The target is an acylphosphatase from Bacteroidota.

Target sequence: MIRYKVVITGKVQGVFFRKYALEKGRELQLTGWVCNQPDGSVLSMAQGTPEAVEAFIEWCRTGSPSAAVAAVYTEELPASSLPAFHIRN

Starting nanobody, numbered sequentially along the chain: QVQLVESGGGLVQAEGSLRLSCLVSGDTVDLYRIGWYRQAPGKQREFVARIFGRNYIKYADSVRGRFTISKDNSKKTLYLQMGSLQPEDTAVYYCRLDYPRDYWGQGTQVTVSS

In silico complex, binder last:
Amino acid sequence: MIRYKVVITGKVQGVFFRKYALEKGRELQLTGWVCNQPDGSVLSMAQGTPEAVEAFIEWCRTGSPSAAVAAVYTEELPASSLPAFHIRN
Amino acid sequence: QVQLVESGGGLVQAEGSLRLSCLVSGDTVDLYRIGWYRQAPGKQREFVARIFGRNYIKYADSVRGRFTISKDNSKKTLYLQMGSLQPEDTAVYYCRLDYPRDYWGQGTQVTVSS
């Protein structure tokens, strides 16, 4: 199990990014969350198998249909207990 | 800006070996998500091998056991050691760095003759 902090920049708010990320995270059986940040980016804390986390990050390059993703920043963190993947306010 | 320059391609006979290199240049480059893709004539580009994070490596099934991916972070260089080459490995090989955004090299030709 690995944990990644993922910051997604671009036109990524107001385009249903979090809804699609939730669906993707559940499909990949991730734990963690996704939220909008005040600076216009989307932040996710994603935990799962290396394969699942990598697939999630790859998906973030495209994002939702209306998104225009500019960059995806990642940072590996120590794994710990996280609830099932959800949208955080 | 980040630039990727592949080298080491060429003509080789079947069962031969080649080592490809990809030099990554530019400001502040971490090789967290870097790999090789290839495109044969008339085909779509396909995944070959990738290093994700510190040491998570994935290979396409068609190259597993024959190809070895590695990197040298101090030299900002990604490598692909290709062994037991077959004509179906003939393709343009592309280096891809996906951090923090998507970067591609221009490719290097590998031609494997029978």

All structures and binding effects here come from computation rather than experiment.

## Step 1

Problem: What happens when the binder's CDR3 swaps a negative charge for a positive one with D102R?

Solution: Predicted affinity rises, and this design becomes the current lead. D102 only grazed target R61, and the arginine now puts a like charge near it, which hardly explains a gain. Changes elsewhere may matter more: binder Y32 and Y99 pick up packing on target I57, while binder F52 trades target Y4 and I57 for P50.

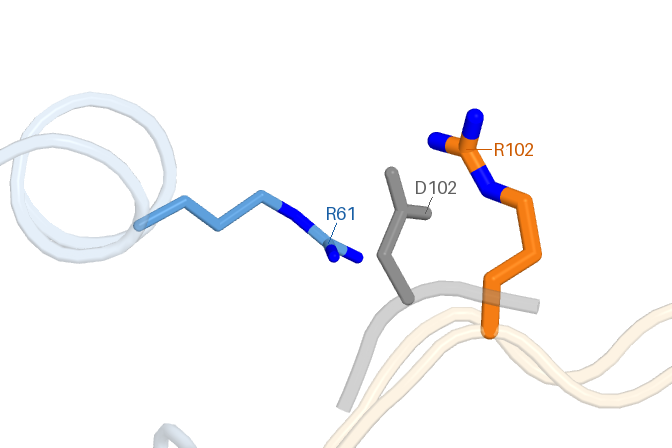
D102R beside target R61, with the old side chain in gray, the new one in orange and target residues in blue. Here and below, any dashes link polar atoms that lie close in one sampled model; the text follows the consensus of the predictions, so the two can differ.

## Step 2

Problem: How does the current lead respond to R101N in CDR3?

Solution: Computed binding goes down, so the mutation is dropped. Both arginine and the shorter, neutral asparagine rest against target A71, and the contacts offer no clear reason for the decline.

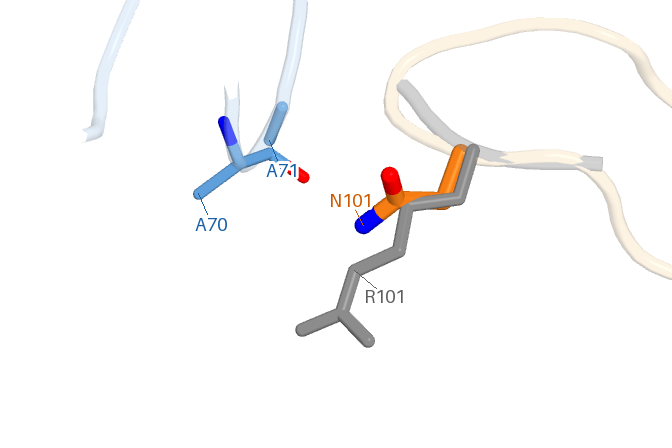
R101N with target A70 and A71.

## Step 3

Problem: What if R101N comes together with F52L and G53A in CDR2?

Solution: Computed binding goes up, and all three mutations enter the current lead. The binder shifts on the target. L52 still packs against target E54, gives up the phenylalanine's contact with target P50, and forms a backbone hydrogen bond to target Y4. A53 reaches target I2, whereas glycine only brushed Y4. N101 adds a hydrogen bond to the backbone of target A70.

Elsewhere, binder R33 takes over packing on target Y4 and I57 from binder Y32, and the backbone of binder R54 bonds to target E76. Since R101N alone was unfavorable, the CDR2 pair probably drives the gain, perhaps because leucine and alanine fit the target's strands better.

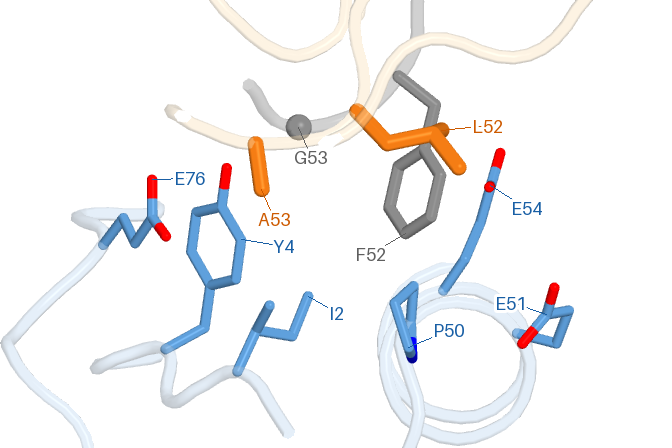
F52L and G53A among target I2, Y4, P50, E51, E54 and E76.

## Step 4

Problem: What does P100K do in the binder's CDR3?

Solution: Predicted affinity falls, and proline stays. Lysine keeps the backbone hydrogen bond to target R61 and the packing on target Y73, but loses the backbone pairing with target V72. Its neighbors let go too: binder Y99 leaves target T74, and binder N101 leaves A70 and A71. Proline's rigid ring may hold this loop in shape along the target strand.

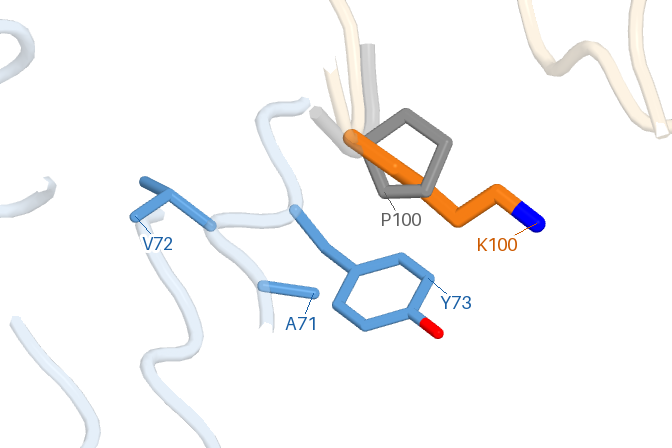
P100K alongside target A71, V72 and Y73.

## Step 5

Problem: How does the binder fare with Y32F in CDR1, R54E in CDR2, and P100A and R102Y in CDR3?

Solution: Computed binding goes down sharply, and none is kept. Position 32 remains peripheral. The new glutamate retains the backbone hydrogen bond to target E76 but loses the packing, and brings a negative charge toward an acidic residue. Y102 replaces a salt bridge to target E58 with hydrogen bonds to E58 and R61.

A100 preserves proline's contacts, yet binder Y99 and N101 lose the same contacts as in step 4. Both charge changes and a looser loop are plausible causes, and this step cannot separate them.

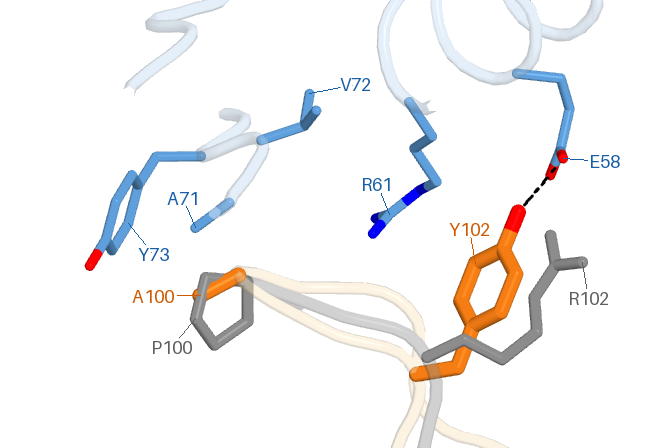
P100A and R102Y with target E58, R61, A71, V72 and Y73.

## Step 6

Problem: What follows from R50G and L52Y in CDR2, combined with N101E and R102P in CDR3?

Solution: Predicted affinity falls steeply, leaving the current lead as it was. G50 cannot make arginine's salt bridge to target E54, and P102 gives up the one to target E58. E101 loses its hold on target A70 and A71, while Y52 keeps leucine's contacts. Binder D98 gains a salt bridge to target R61, but stripping positive charge from opposite an acidic helix probably costs more.

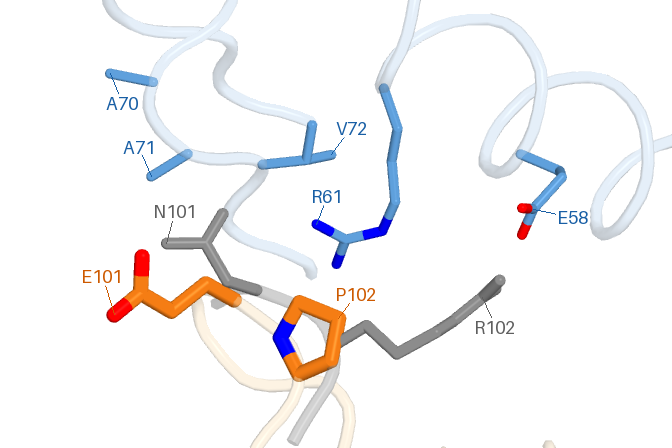
N101E and R102P near target E58, R61, A70, A71 and V72.

## Step 7

Problem: What is the effect of Y32L and R33L in CDR1, together with D98N and N101Q in CDR3?

Solution: Predicted affinity rises, and the current lead takes on all four. Binder R33 lay against target Y4 and I57, with its charge close to target R61. Leucine removes that likely repulsion and packs on Y4 and T74, a reasonable match of a nonpolar side chain to an aromatic ring and a threonine methyl.

L32 stays at the margin, N98 keeps the backbone hydrogen bond to R61, and Q101 keeps the bond to the backbone of target A70. Binder Y99 leaves target Y73 but gains packing on I57 and a hydrogen bond to the backbone of E58. The credit belongs to the group.

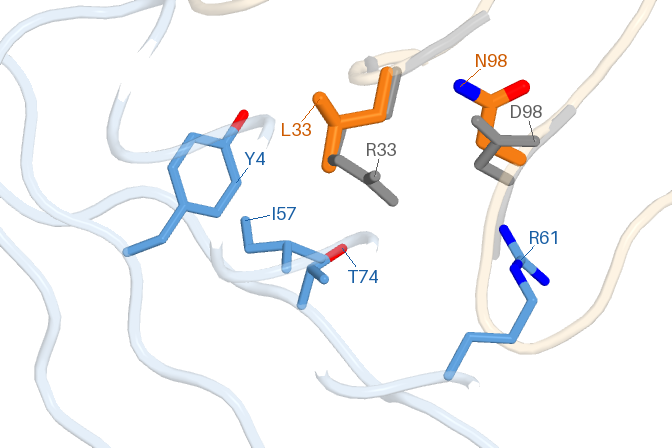
R33L and D98N with target Y4, I57, R61 and T74.

## Step 8

Problem: What happens with L32Y in CDR1 plus R50N and L52I in CDR2?

Solution: Computed binding goes down by a wide margin, and the set is discarded. Y32 and I52 make much the same contacts as the leucines they replace. The clearest change is at binder position 50, where a salt bridge to target E54 becomes a neutral hydrogen bond. As in step 6, losing this charge is a suspect, though it is not tested alone.

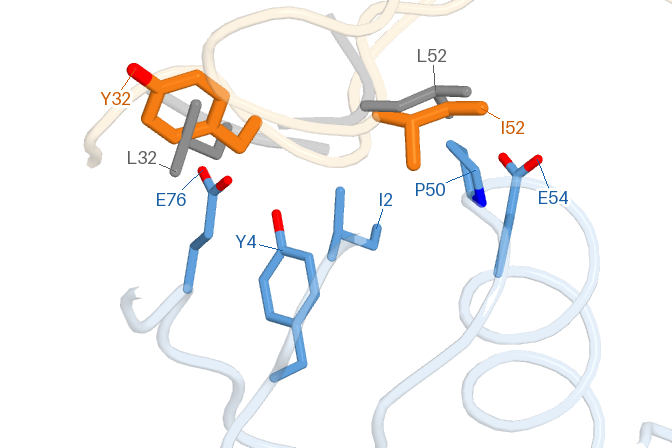
L52I and L32Y with target I2, Y4, P50, E54 and E76.

## Step 9

Problem: What if L52F, A53G, Q101R and R102D restore four of the binder's starting residues?

Solution: Predicted affinity falls a long way, so the current lead stands. The binder shifts again. F52 packs on target V53 and E54 but lacks the backbone hydrogen bond to target Y4, and G53 loses target I2. R101 exchanges the bond to target A70 for packing on A71, and D102 forfeits the salt bridge to target E58.

Binder L32 displaces L33 on target Y4 and T74, and binder R54 loses its backbone bond to E76. This largely reverses step 3, supporting the idea that positions 52 and 53 set how the binder sits.

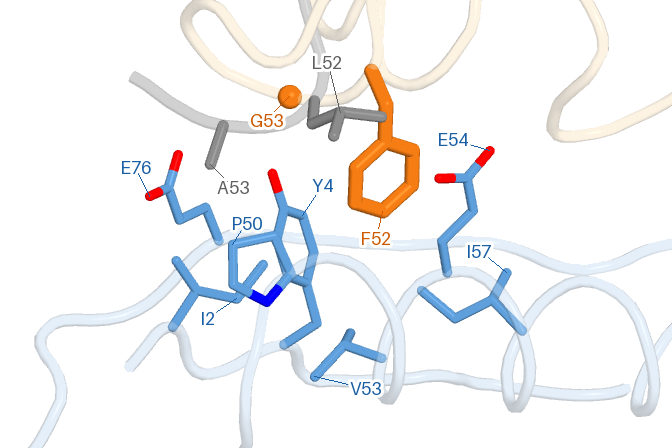
L52F and A53G among target I2, Y4, P50, V53, E54, I57 and E76.

## Step 10

Problem: How does the binder take L32I, an exchange of isomers in CDR1?

Solution: Computed binding goes down markedly, and leucine is retained. L32 only skimmed target Y4 and E76. Isoleucine packs on Y4, while binder Q101 loses its hydrogen bond to the backbone of target A70. Branching next to the backbone might disturb the loops, but these small contact changes do not account for so large a drop.

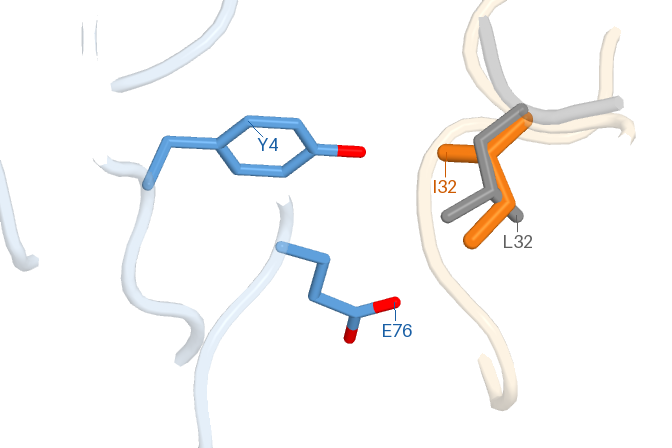
L32I beside target Y4 and E76.

## Step 11

Problem: What does R50K, which keeps a positive charge in CDR2, do?

Solution: Computed binding goes up, and K50 joins the current lead. Lysine makes the same salt bridge to target E54 as arginine did. Its smaller charged tip may fit more easily, although the contacts show no difference that explains the gain.

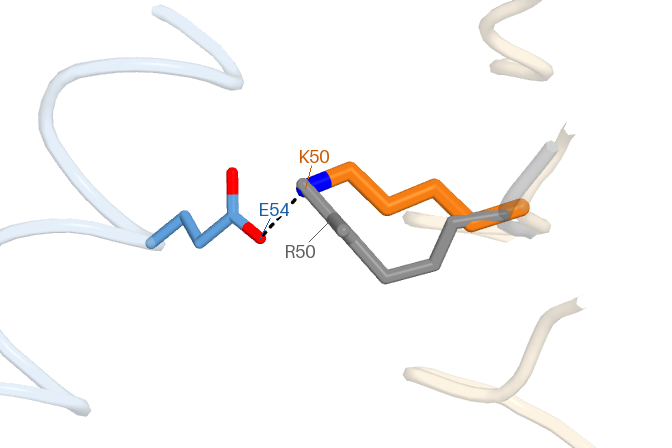
R50K opposite target E54.

## Step 12

Problem: What happens when L52Y is made on its own in CDR2?

Solution: Predicted affinity falls, so leucine stays. Tyrosine keeps the backbone hydrogen bond to target Y4 and the packing on target E54, and even adds a hydrogen bond to E54. An extra contact need not be a benefit. Taken with the phenylalanine variants, this suggests that an aromatic ring is too bulky here.

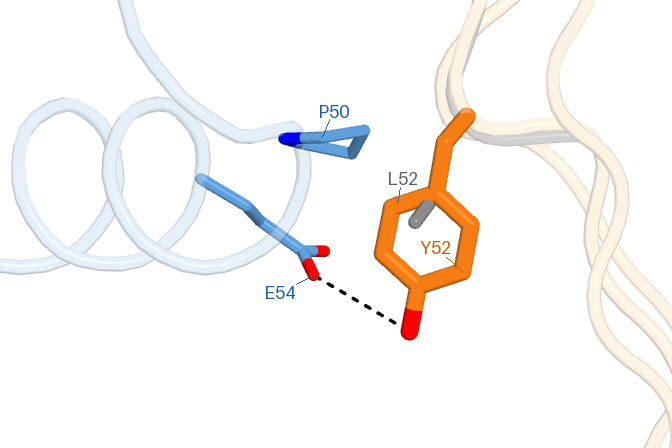
L52Y with target P50 and E54.

## Step 13

Problem: How do R54L and Y56H in CDR2 work out with Y99F in CDR3?

Solution: Computed binding goes down drastically, with no reliable placement of the binder, and the mutations are set aside. In the current lead, binder R54 makes a salt bridge and hydrogen bonds with target E76. Binder Y56 packs on target P50 and bonds to E51. Binder Y99 lies against target I57, R61, V72 and T74 and hydrogen-bonds to E58.

Leucine lacks the charge, histidine is shorter than tyrosine, and phenylalanine lacks the hydroxyl. Any of these losses could contribute.

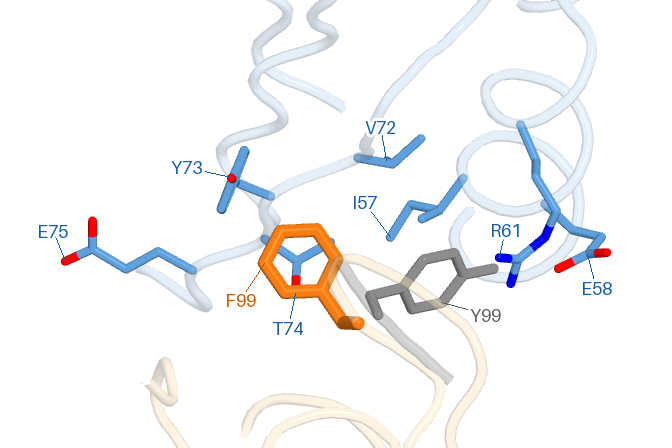
Y99F, laid onto the earlier design's pose, with target I57, E58, R61, V72, Y73, T74 and E75.

## Step 14

Problem: What is the result of A53R in the binder's CDR2?

Solution: Predicted affinity falls heavily, and alanine is kept. Its methyl group sat against target I2, whereas the arginine variant has no dependable binding position. A long, charged side chain probably cannot be accommodated in this small nonpolar spot.

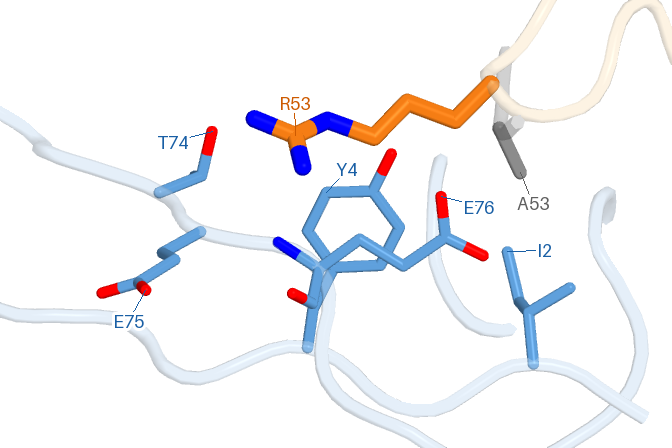
A53R near target I2, Y4, T74, E75 and E76.

## Step 15

Problem: What comes of L32V in CDR1 with N98Q, Y99R and P100Y in CDR3?

Solution: Computed binding goes down severely, and the current lead is unchanged. The modelled complex is too uncertain to show new contacts. Before, binder N98 bonded through its backbone to target R61, Y99 bridged the target's helix and strand, and P100 paired with target V72. Arginine at 99 could repel R61, and removing proline could loosen the loop. Valine also branches as isoleucine did in step 10, so the blame cannot be assigned.

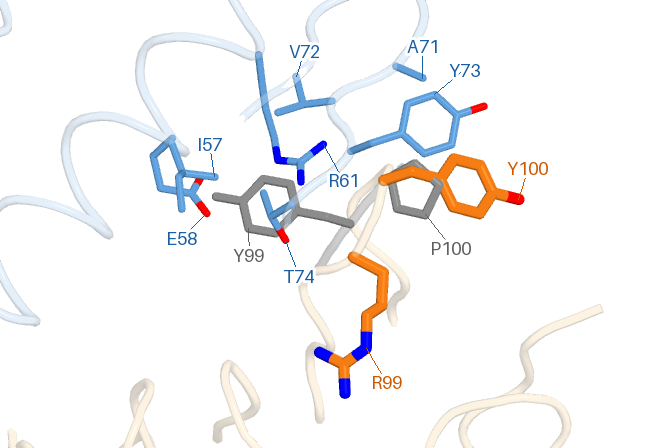
Y99R and P100Y with target I57, E58, R61, A71, V72, Y73 and T74.

## Step 16

Problem: How does CDR3 respond to N98Y, Y99W and Q101K?

Solution: Predicted affinity falls greatly, again without a trustworthy arrangement of the complex, and none is carried forward. Tyrosine adds bulk where binder N98 met target R61. Tryptophan is larger than Y99 and lacks its hydroxyl, and lysine replaces the glutamine that bonded to target A70. Crowding is plausible, but no single mutation is isolated.

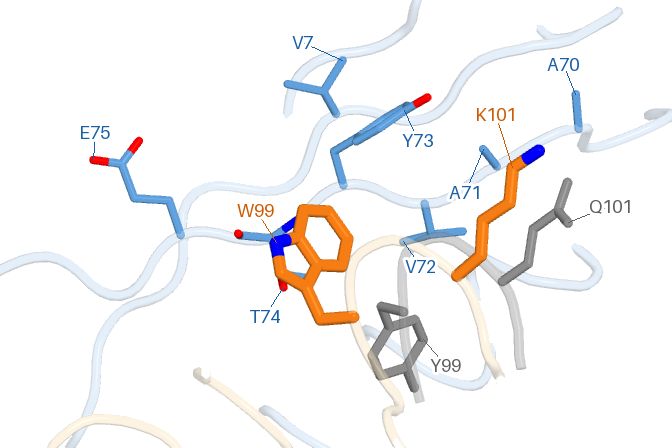
Y99W and Q101K, laid onto the earlier design's pose, with target V7, A70, A71, V72, Y73, T74 and E75.

## What the target wants

The best design is the one from step 11, with a confidently modelled interface and predicted affinity far above the start. It carries Y32L, R33L, R50K, F52L, G53A, D98N, R101Q and D102R.

Final sequence: QVQLVESGGGLVQAEGSLRLSCLVSGDTVDLLLIGWYRQAPGKQREFVAKILARNYIKYADSVRGRFTISKDNSKKTLYLQMGSLQPEDTAVYYCRLNYPQRYWGQGTQVTVSS

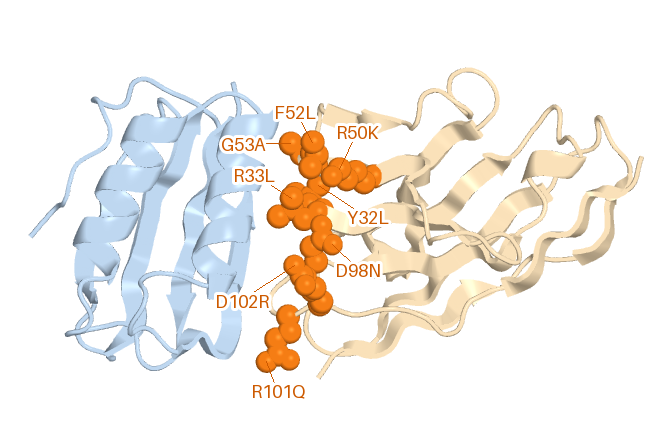
The final complex, with the target in pale blue, the binder in pale orange and side chains that differ from the start as orange spheres.

The predictions favor positive charges facing the target's glutamates: binder K50 at E54, R102 at E58 and R54 at E76. Against the target's strands they favor modest nonpolar side chains, with binder L33 on Y4 and T74 and A53 on I2, and L52 bonding to Y4 through its backbone. Binder Y56 covers target P50 and E51. In CDR3, Y99 spans helix and strand, P100 pairs with target V72, and N98 and Q101 bond to R61 and A70. Several of these preferences rest only on grouped mutations.

The predictions argue against an aromatic ring at binder position 52, arginine at 53, isoleucine at 32 and lysine at 100. Less certainly, they also disfavor replacing Y99 or removing the charges that meet the glutamates.